Sequence changes in a minibinder against cytochrome P460

The target is a bacterial cytochrome P460.

Target sequence: MKRRLTLSAAVLGVTTAFAGADQVPYPQGYRNWVHVKSMVIQEGHPLFASFGGIHHIYGNAKAIAGYEAGRFEDGAVIVFDLLEAQADGHALVEGPRKVLGVMHKDARRYAATGGWGFEGFAGGDPKQRVVGENAKTACFDCHASQAGHDYVFSRKRDR

Starting binder sequence: QKGDFSMMKAMIASIVKNYLKEFDKEGYEKVKDMSDDELYEYAIENFTEEELKEFAQYYFSKYQL

A model of the two together, with the target as the first chain:
């Protein structure tokens, strides 16, 4: 029965190593989380080229506690949901999603980037990761200025 | 990737233009009529990577992105 023992040991070893060592999880169900803030960035704004549109920030329960405490525990997730802003008469309405940005707190896994894993999903597609292994240069080098706020730029209003 | 690089050039140009408008009026006068491509080239010739990063950090912080 040597074939079955060898296969079982190899599969267990592989699945343990694969079980999300550094990959930032897709934030399943984030649209049901707590809304933190929104902003419309229009043409003429210094950040329009990359962040033009309507964005919403969501946080899971640990992220909300982190905003209130000024420090985020492991398992805190912050989502930056960026959509096109489309004029319709005198309204700006949500258009297609441009990117879903994610910050996931795990102090041991993401020690090189302040305890935060950074990822972006192009079009909000869980299969289209745009940051990958470039989290330091693509994300953290800017966020490093916010060390006093646990590397988070956004703030949550009390009311 | 090509769109991302072009988008980064446009963002750097816009960040620098607005930063100069806010903090260096003489510098702003030199760049205010430049295209994004011209302004990007001006920016990389006249500022270090660290300075350009600091300008971006200023706007990310100002708008709590």
């Amino acid at each position: 029965m040597k074939r079955r023992l060898t296969l079982s040991a190899a599969v267990l070893g592989v699945t343990t190593a694969f079980a999300g060592a550094d990959q930032v999880p897709y934030p399943q169900g984030y649209r049901n989380w707590v809304h933190v803030k929104s902003m419309v960035i229009q043409e003429g704004h210094p950040l329009f080229a990359s962040f033009g549109g309507i964005h919403h920030i969501y946080g899971n329960a640990k992220a909300i506690a982190g905003y209130e405490a000024g420090r985020f525990e492991d398992g805190a997730v912050i989502v930056f949901d960026l959509l096109e802003a489309q004029a319709d008469g005198h309204a700006l309405v949500e258009g297609p999603r441009k990117v879903l940005g994610v910050m996931h707190k795990d102090a041991r896994r993401y020690a090189a980037t302040g305890g935060w894993g950074f990822e972006g999903f192009a079009g909000g597609d869980p299969k289209q990761r745009v940051v990958g292994e470039n989290a330091k240069t693509a994300c953290f080098d800017c966020h490093a200025s916010q060390a006093g706020h646990d590397y988070v730029f956004s703030r949550k209003r009390d009311r | 990737q090509k769109g991302d690089f072009s988008m980064m050039k446009a963002m750097i140009a816009s960040i620098v233009k607005n930063y100069l408008k806010e903090f260096d009026k003489e510098g702003y006068e030199k760049v205010k009529d430049m295209s994004d491509d011209e302004l990007y080239e001006y920016a990389i010739e006249n500022f270090t990577e660290e300075e350009l990063k600091e300008f971006a950090q200023y706007y990310f912080s100002k708008y709590q992105l």

All structures and outcomes here are computed rather than measured, with the effect of each change inferred from a predicted model of the complex.

The p.Met11Gln/p.Phe60Met variant is evaluated, and the predicted verdict is beneficial. In the binder's first helix, Met11 only rests against target Ser50 and Phe51, whereas Gln11 hydrogen-bonds to the Ser50 side chain and the backbone of Pro46 and Ser50. In the fourth helix, Met60 keeps the ring's contacts with target Leu47 and Phe153 and trades Phe51 for Cys142. An amide plausibly suits the available backbone groups better than a thioether, although the two changes cannot be credited separately. Both are carried forward.

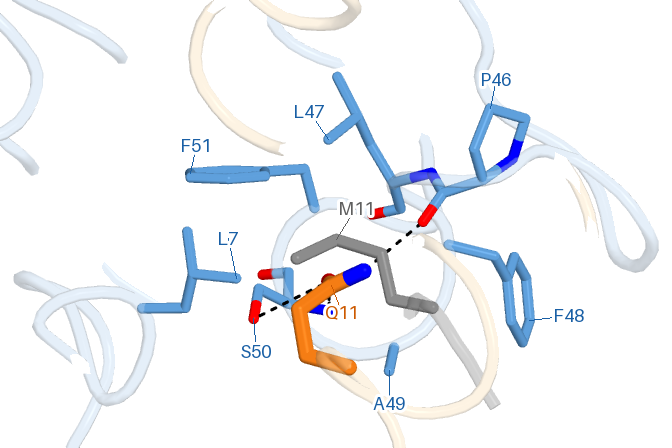
The p.Met11Gln change near target Pro46, Leu47 and Ser50, with the old side chain gray, the new one orange and the target's residues blue. The close-ups each come from a single predicted structure, whose polar contacts are dashed; the text goes by what most predictions agree on, which may be fewer bonds.

All told, the p.Met8Trp/p.Asn18Pro/p.Ser61Ala variant is predicted to bind more weakly than the best design so far. Trp8 finds no lasting contact, while Pro18 and Ala61 still meet target Pro46 and Phe153, respectively. The binder shifts, however, and its Gln11 loses the hydrogen bond to Pro46. Proline lacks a backbone NH and may distort the first helix.

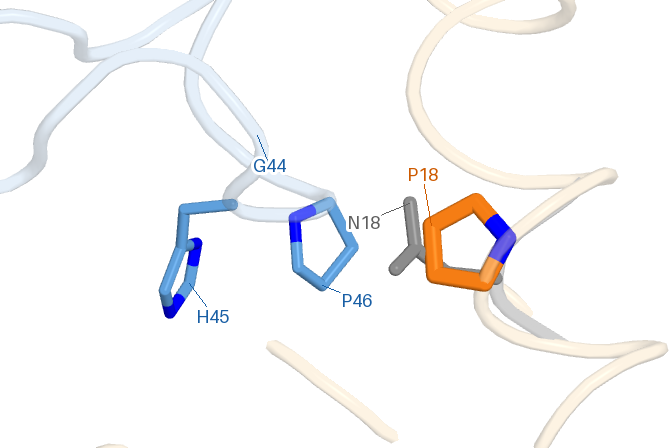
The p.Asn18Pro change beside target Gly44, His45 and Pro46.

Modelled with the target, p.Asn18Asp/p.Thr48Glu/p.Leu65Trp appears to be a much weaker binder. Asp18 stays on target Pro46, and binder position 48 remains outside the interface. The terminal Trp65 keeps leucine's partners, target Leu47, Phe51 and Phe80, and adds others, including Ile41 and His55. Yet the binder moves, and its Ser14 and Gln57 lose hydrogen bonds to the target backbone. The indole may fit only at the expense of contacts elsewhere.

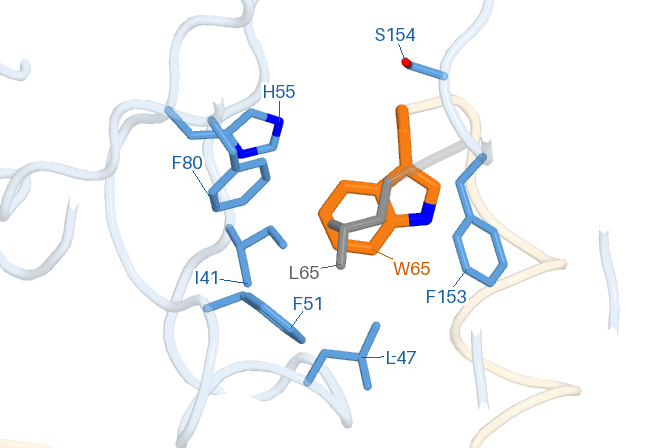
The p.Leu65Trp change among target Ile41, Leu47, Phe51, His55 and Phe80.

For predicted binding, p.Phe47Pro/p.Ala56Leu is strongly detrimental. Neither original residue holds a steady contact with the target, yet the variant cannot be placed on it with confidence. The cause may lie within the binder, where proline in the loop at position 47 would restrict the backbone and remove an aromatic group that could support the fold.

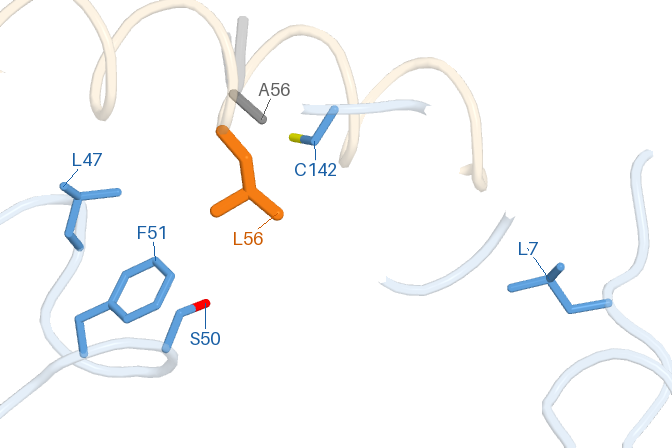
The p.Ala56Leu change near target Leu47, Phe51 and Cys142.

The computed verdict on p.Ser14Val/p.Thr48Tyr is detrimental. Binder Ser14 hydrogen-bonds to the backbone of target His45 and Pro46; Val14 offers only nonpolar contact with Pro46 and Ala49, and Tyr48 does not engage the target. Binder Gln11 also loses its bonds to the target backbone. One possibility is that the branched valine crowds this neighbour, one helical turn away.

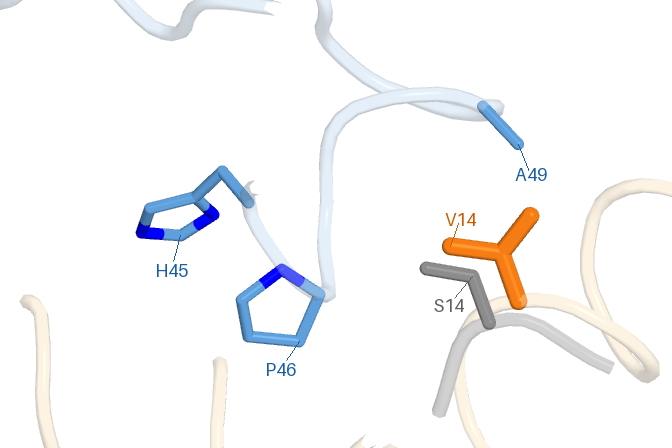
The p.Ser14Val change beside target His45, Pro46 and Ala49.

Overall, p.Gln11Trp/p.Tyr59Asp is expected to bind far more weakly. The model gives no reliable arrangement for the complex. Tryptophan cannot reproduce the hydrogen bonding of Gln11 around target Ser50, and aspartate puts a charge where the Tyr59 ring covers target Pro46 and Leu47. Either could be costly, since both act on the same short stretch of the target.

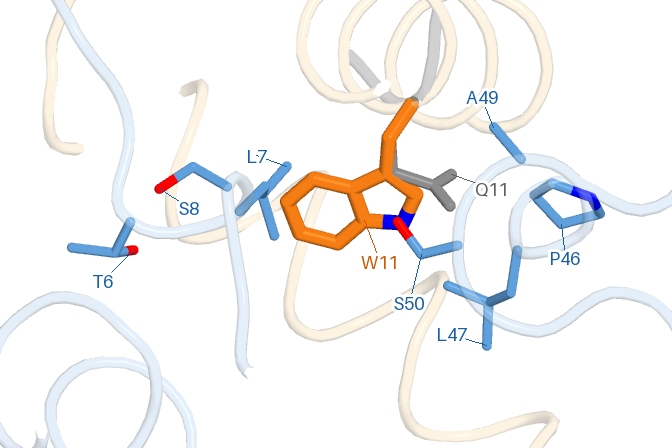
The p.Gln11Trp change near target Pro46, Leu47 and Ser50, with the variant superimposed on the earlier design's pose.

In the modelled complex, p.Tyr63Asn/p.Gln64Glu/p.Leu65Gln looks like a far weaker binder. Its position on the target becomes uncertain. Before the changes, Tyr63 lies against target Met39 and His45, Gln64 against Arg155, and Leu65 against Leu47, Phe51 and Phe80. Glutamate might be expected to suit the arginine, but replacing the ring and the leucine with amides probably leaves the tail too polar for this largely hydrophobic surface.

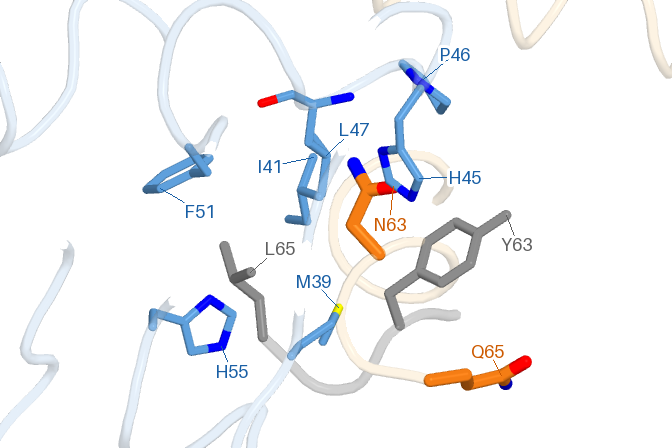
The p.Leu65Gln and p.Tyr63Asn changes near target Met39, His45, Leu47 and Phe51, with the variant superimposed on the earlier design's pose.

For binding to the target, p.Asn18Phe/p.Phe47Glu is predicted to be highly detrimental. Phe18 meets target Pro46 as asparagine does, and Glu47 stays clear of the target. The binder nonetheless settles differently, with Leu65 gaining target Met39 and His55 while Ser14 loses its hold on His45 and Pro46. This second loss of binder Phe47 again hints at a structural role for that ring.

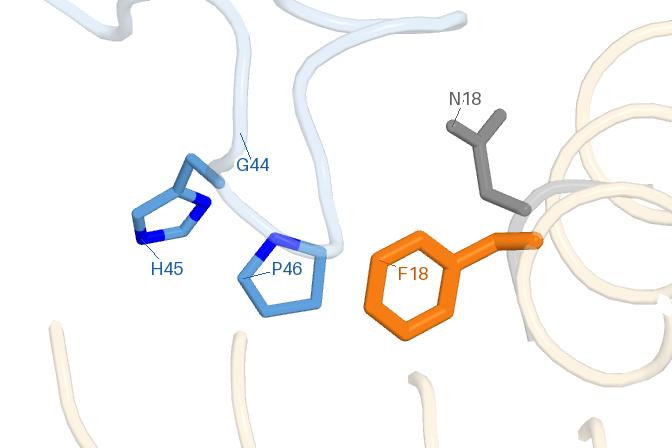
The p.Asn18Phe change beside target Gly44, His45 and Pro46, with the earlier binder superimposed on the new pose.

Evaluation of p.Gln1Ser/p.Phe5Glu/p.Lys53Leu returns a beneficial prediction. Ser1 and Glu5 make no steady contact with the target. In the fourth helix, Lys53 touches only target Asp141, whereas Leu53 also reaches Cys142. Binder Met60 gains target Phe51 and Leu65 gains Met39, although Gln57 gives up a hydrogen bond to the Cys142 backbone. Nonpolar packing may matter more here than a positive charge beside the aspartate, but the changes at positions 1 and 5 could also contribute. All three are retained in the best design so far.

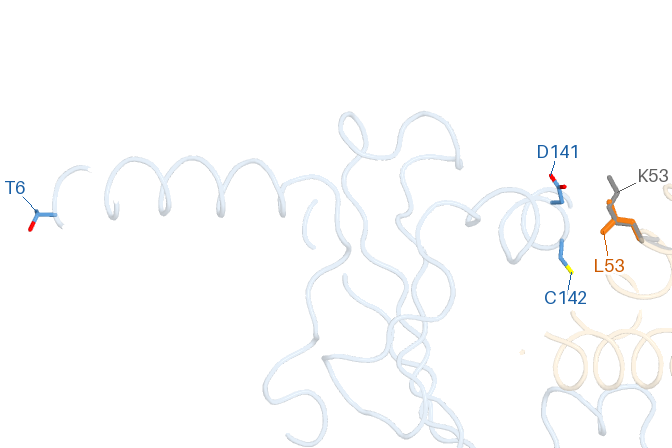
The p.Lys53Leu change beside target Asp141 and Cys142.

On balance, p.Lys2Met/p.Glu51Gln is predicted to bind about as well as the best design so far. Neither binder position holds a contact with the target before or after, which probably explains why removing their charges matters so little. The changes are not adopted.

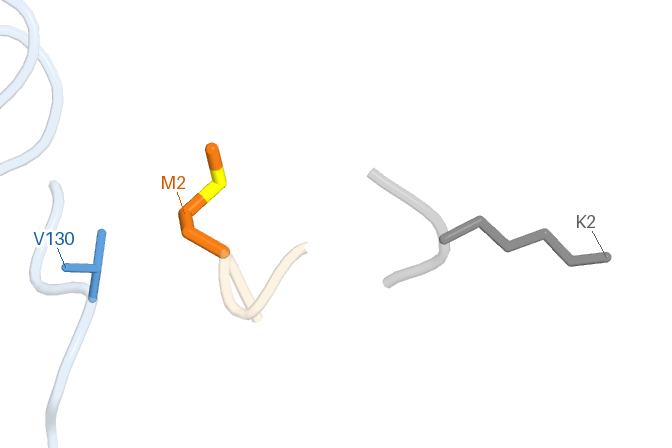
The p.Lys2Met change, shown with target Val130 and with the earlier binder superimposed on the new pose.

As modelled, p.Gln57Met/p.Tyr59Trp/p.Leu65Phe seems a much weaker binder. Met57 keeps target Cys142 but loses Ser145 and the hydrogen bond to the Asp141 backbone. Trp59 keeps target Pro46 but loses Leu47. Phe65 leaves most of leucine's partners for a patch that includes target Ile57, Ile78 and Met103. As with tryptophan, an aromatic residue at the binder's end seems to alter the fit, though all three changes sacrifice contacts.

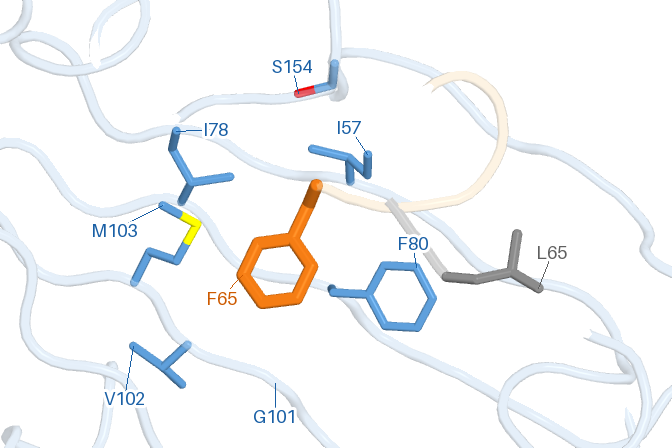
The p.Leu65Phe change among target Ile57, Ile78, Phe80 and Met103, with the earlier binder superimposed on the new pose.

The predicted effect of p.Ala10Phe/p.Leu53Met/p.Gln57Arg on binding is detrimental. Phe10, like alanine, only grazes target Ala49. Met53 still meets target Asp141 and Cys142, and Arg57 preserves glutamine's contacts, including the hydrogen bond to the Asp141 backbone. The contacts therefore do not explain the decline.

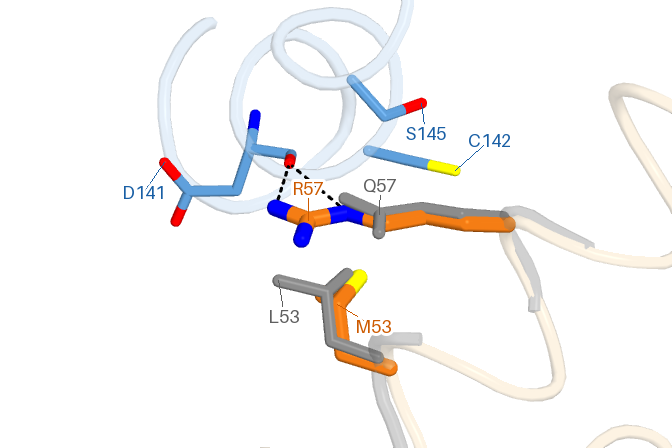
The p.Gln57Arg and p.Leu53Met changes beside target Asp141, Cys142 and Ser145.

The p.Leu53Arg/p.Gln57Trp variant likewise receives a detrimental prediction. Trp57 keeps glutamine's partners, but Arg53 touches only target Asp141, as lysine did. The contacts of binder Met60 with target Phe51 and of Leu65 with Met39, gained when Leu53 arrived, disappear. This supports a preference for nonpolar packing at position 53, although the bulky tryptophan may share responsibility.

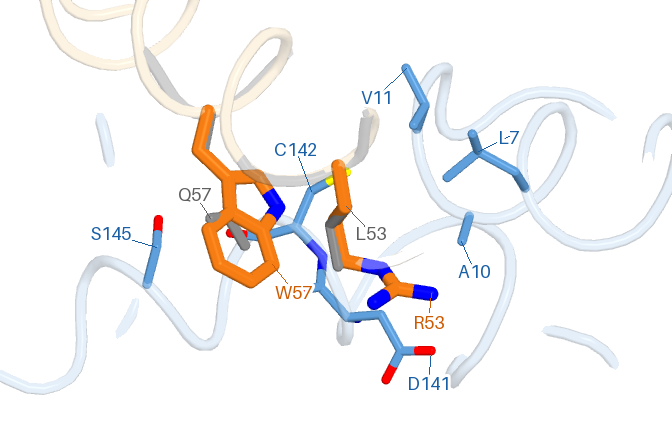
The p.Gln57Trp and p.Leu53Arg changes near target Asp141, Cys142 and Ser145, with the earlier binder superimposed on the new pose.

Taken as a whole, p.Gln11Thr/p.Tyr63Asn/p.Gln64Tyr is expected to bind much more weakly. No dependable binding geometry emerges. Threonine is probably too short to reach the partners of Gln11, asparagine again removes the ring from target Met39 and His45, and tyrosine adds bulk beside target Arg155. Their separate costs cannot be resolved.

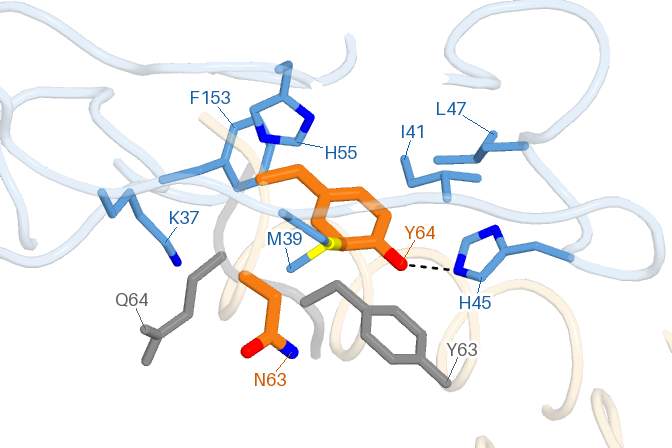
The p.Gln64Tyr and p.Tyr63Asn changes near target Lys37, Met39, His45 and Phe153.

Modelled against the target, p.Ser14Ala/p.Asn18Phe appears essentially no different as a binder, and it is not kept. Ala14 stays on target Pro46 without serine's hydrogen bonds, while Phe18 spreads over Gly44, His45 and Pro46. Either those bonds are dispensable or the ring compensates for them. Since Phe18 is tolerated here, the earlier decline with p.Asn18Phe/p.Phe47Glu more likely stems from Glu47.

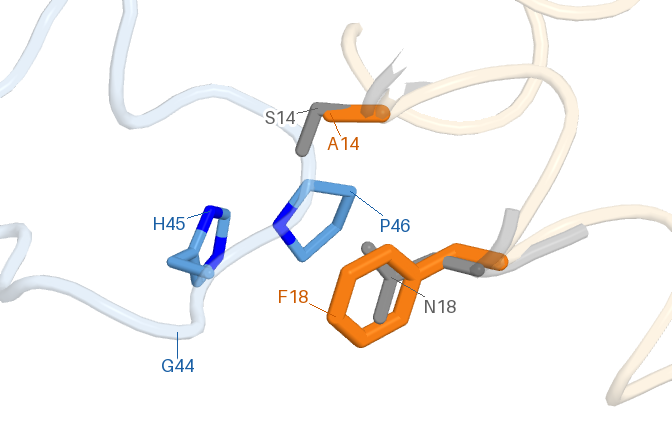
The p.Asn18Phe and p.Ser14Ala changes beside target Gly44, His45 and Pro46.

For computed binding, p.Gln11Lys/p.Met60Phe/p.Tyr63Val is severely detrimental. Lys11 rests on target Ala49 and Ser50 with none of glutamine's hydrogen bonds. Val63 keeps the backbone bond to target Lys37 and the contact with Met39 but no longer reaches His45. Phe60 has the same partners as methionine. The binder shifts and its Ser14 disengages, suggesting that positions 11 and 63 help hold it in register.

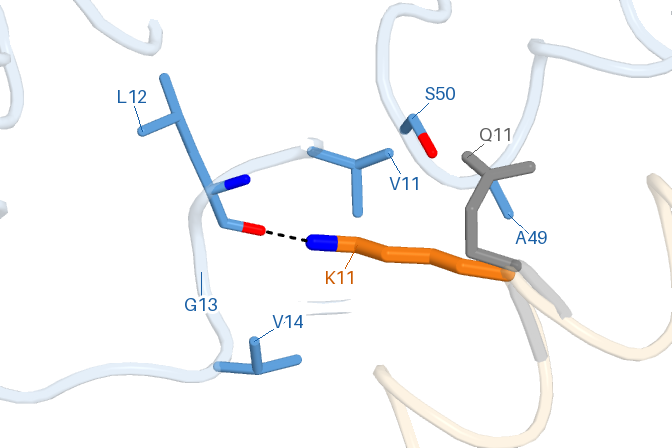
The p.Gln11Lys change near target Ala49 and Ser50, with the earlier binder superimposed on the new pose.

The model's verdict on p.Ala56Leu/p.Ser61Ala/p.Gln64Gly is inconsequential, so the best design so far stands. Leu56 packs against target Cys142, which alanine only brushes, while binder Met60 loses that contact. Ala61 remains on target Phe153. Gly64 gives up target Arg155 but keeps the hydrogen bond to Lys37, which needs only the binder's backbone. Tolerance of Leu56 and Ala61 points to their earlier companions, especially the prolines, as the likelier causes of those declines.

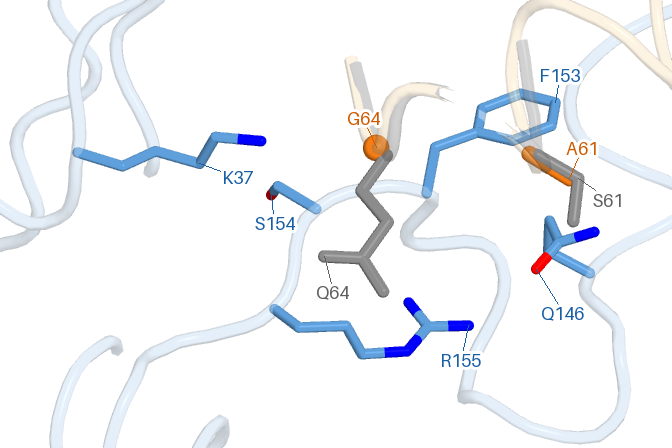
The p.Gln64Gly and p.Ser61Ala changes near target Lys37, Phe153 and Arg155.

All told, p.Gln57Tyr/p.Gln64Trp is predicted to bind far more weakly. The model cannot settle on a convincing complex. Large rings replace the glutamine that bonds to the target Asp141 backbone and the one that lies against Arg155. Position 64 accepts glycine, so excess bulk there is a more plausible problem than the missing amide, though Tyr57 may also contribute.

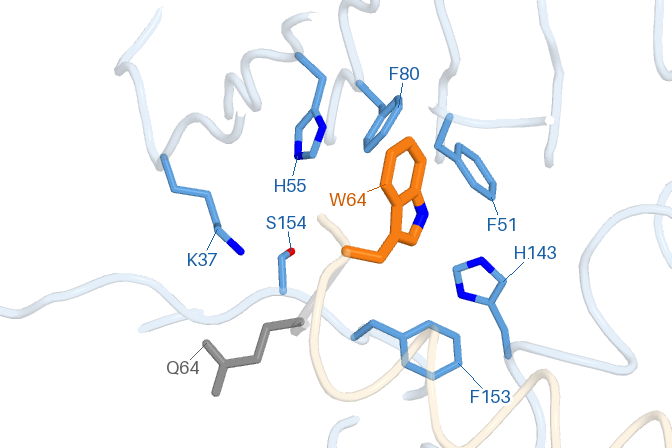
The p.Gln64Trp change near target Lys37, Phe153 and Ser154, with the variant superimposed on the earlier design's pose.

The best design overall carries p.Gln1Ser/p.Phe5Glu/p.Met11Gln/p.Lys53Leu/p.Phe60Met. It is predicted to bind far better than the starting design, and its interface is modelled with confidence.

Final binder sequence: SKGDESMMKAQIASIVKNYLKEFDKEGYEKVKDMSDDELYEYAIENFTEEELLEFAQYYMSKYQL

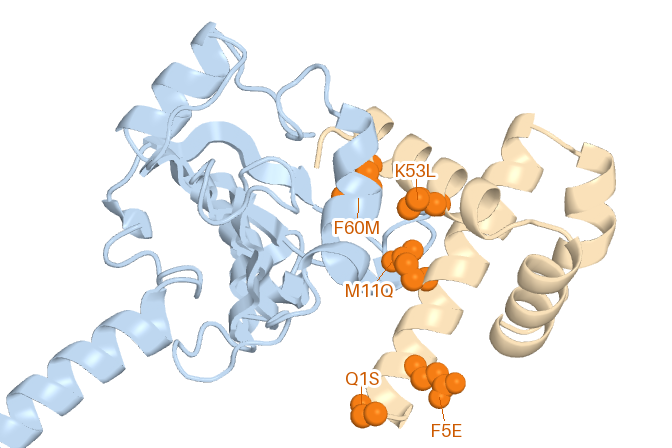
The whole final complex, with the target pale blue, the binder pale orange and the side chains that differ from the start shown as orange spheres.

The predictions favor a binder that covers the target's hydrophobic surface with moderately sized side chains and hydrogen-bonds to the backbone around it. Most changes were made in groups, so preferences at single positions remain inferences. In the binder's first helix, the favored residue at position 11 is glutamine, which bonds to target Pro46 and Ser50. A small residue suits position 14, and position 18 accepts asparagine or, alongside Ala14, phenylalanine.

In the fourth helix and tail, the models favor leucine at 53 against target Asp141 and Cys142, glutamine at 57 for the Asp141 backbone, and a flexible methionine at 60 among Leu47, Phe51 and Phe153. Tyrosines at 59 and 63 cover target Pro46 and Leu47, and Met39 and His45, respectively. The binder backbone at 63 and 64 bonds to target Lys37, and the terminal leucine fits against Leu47, Phe51 and Phe80.

The predictions disfavor aromatic bulk at binder positions 11, 57, 64 and 65, small polar replacements for the two tyrosines, a polar residue at 65, a positive charge at 53 and proline in the first helix. They also favor keeping binder Phe47, which makes no steady contact with the target but may support the fold that presents the other side chains.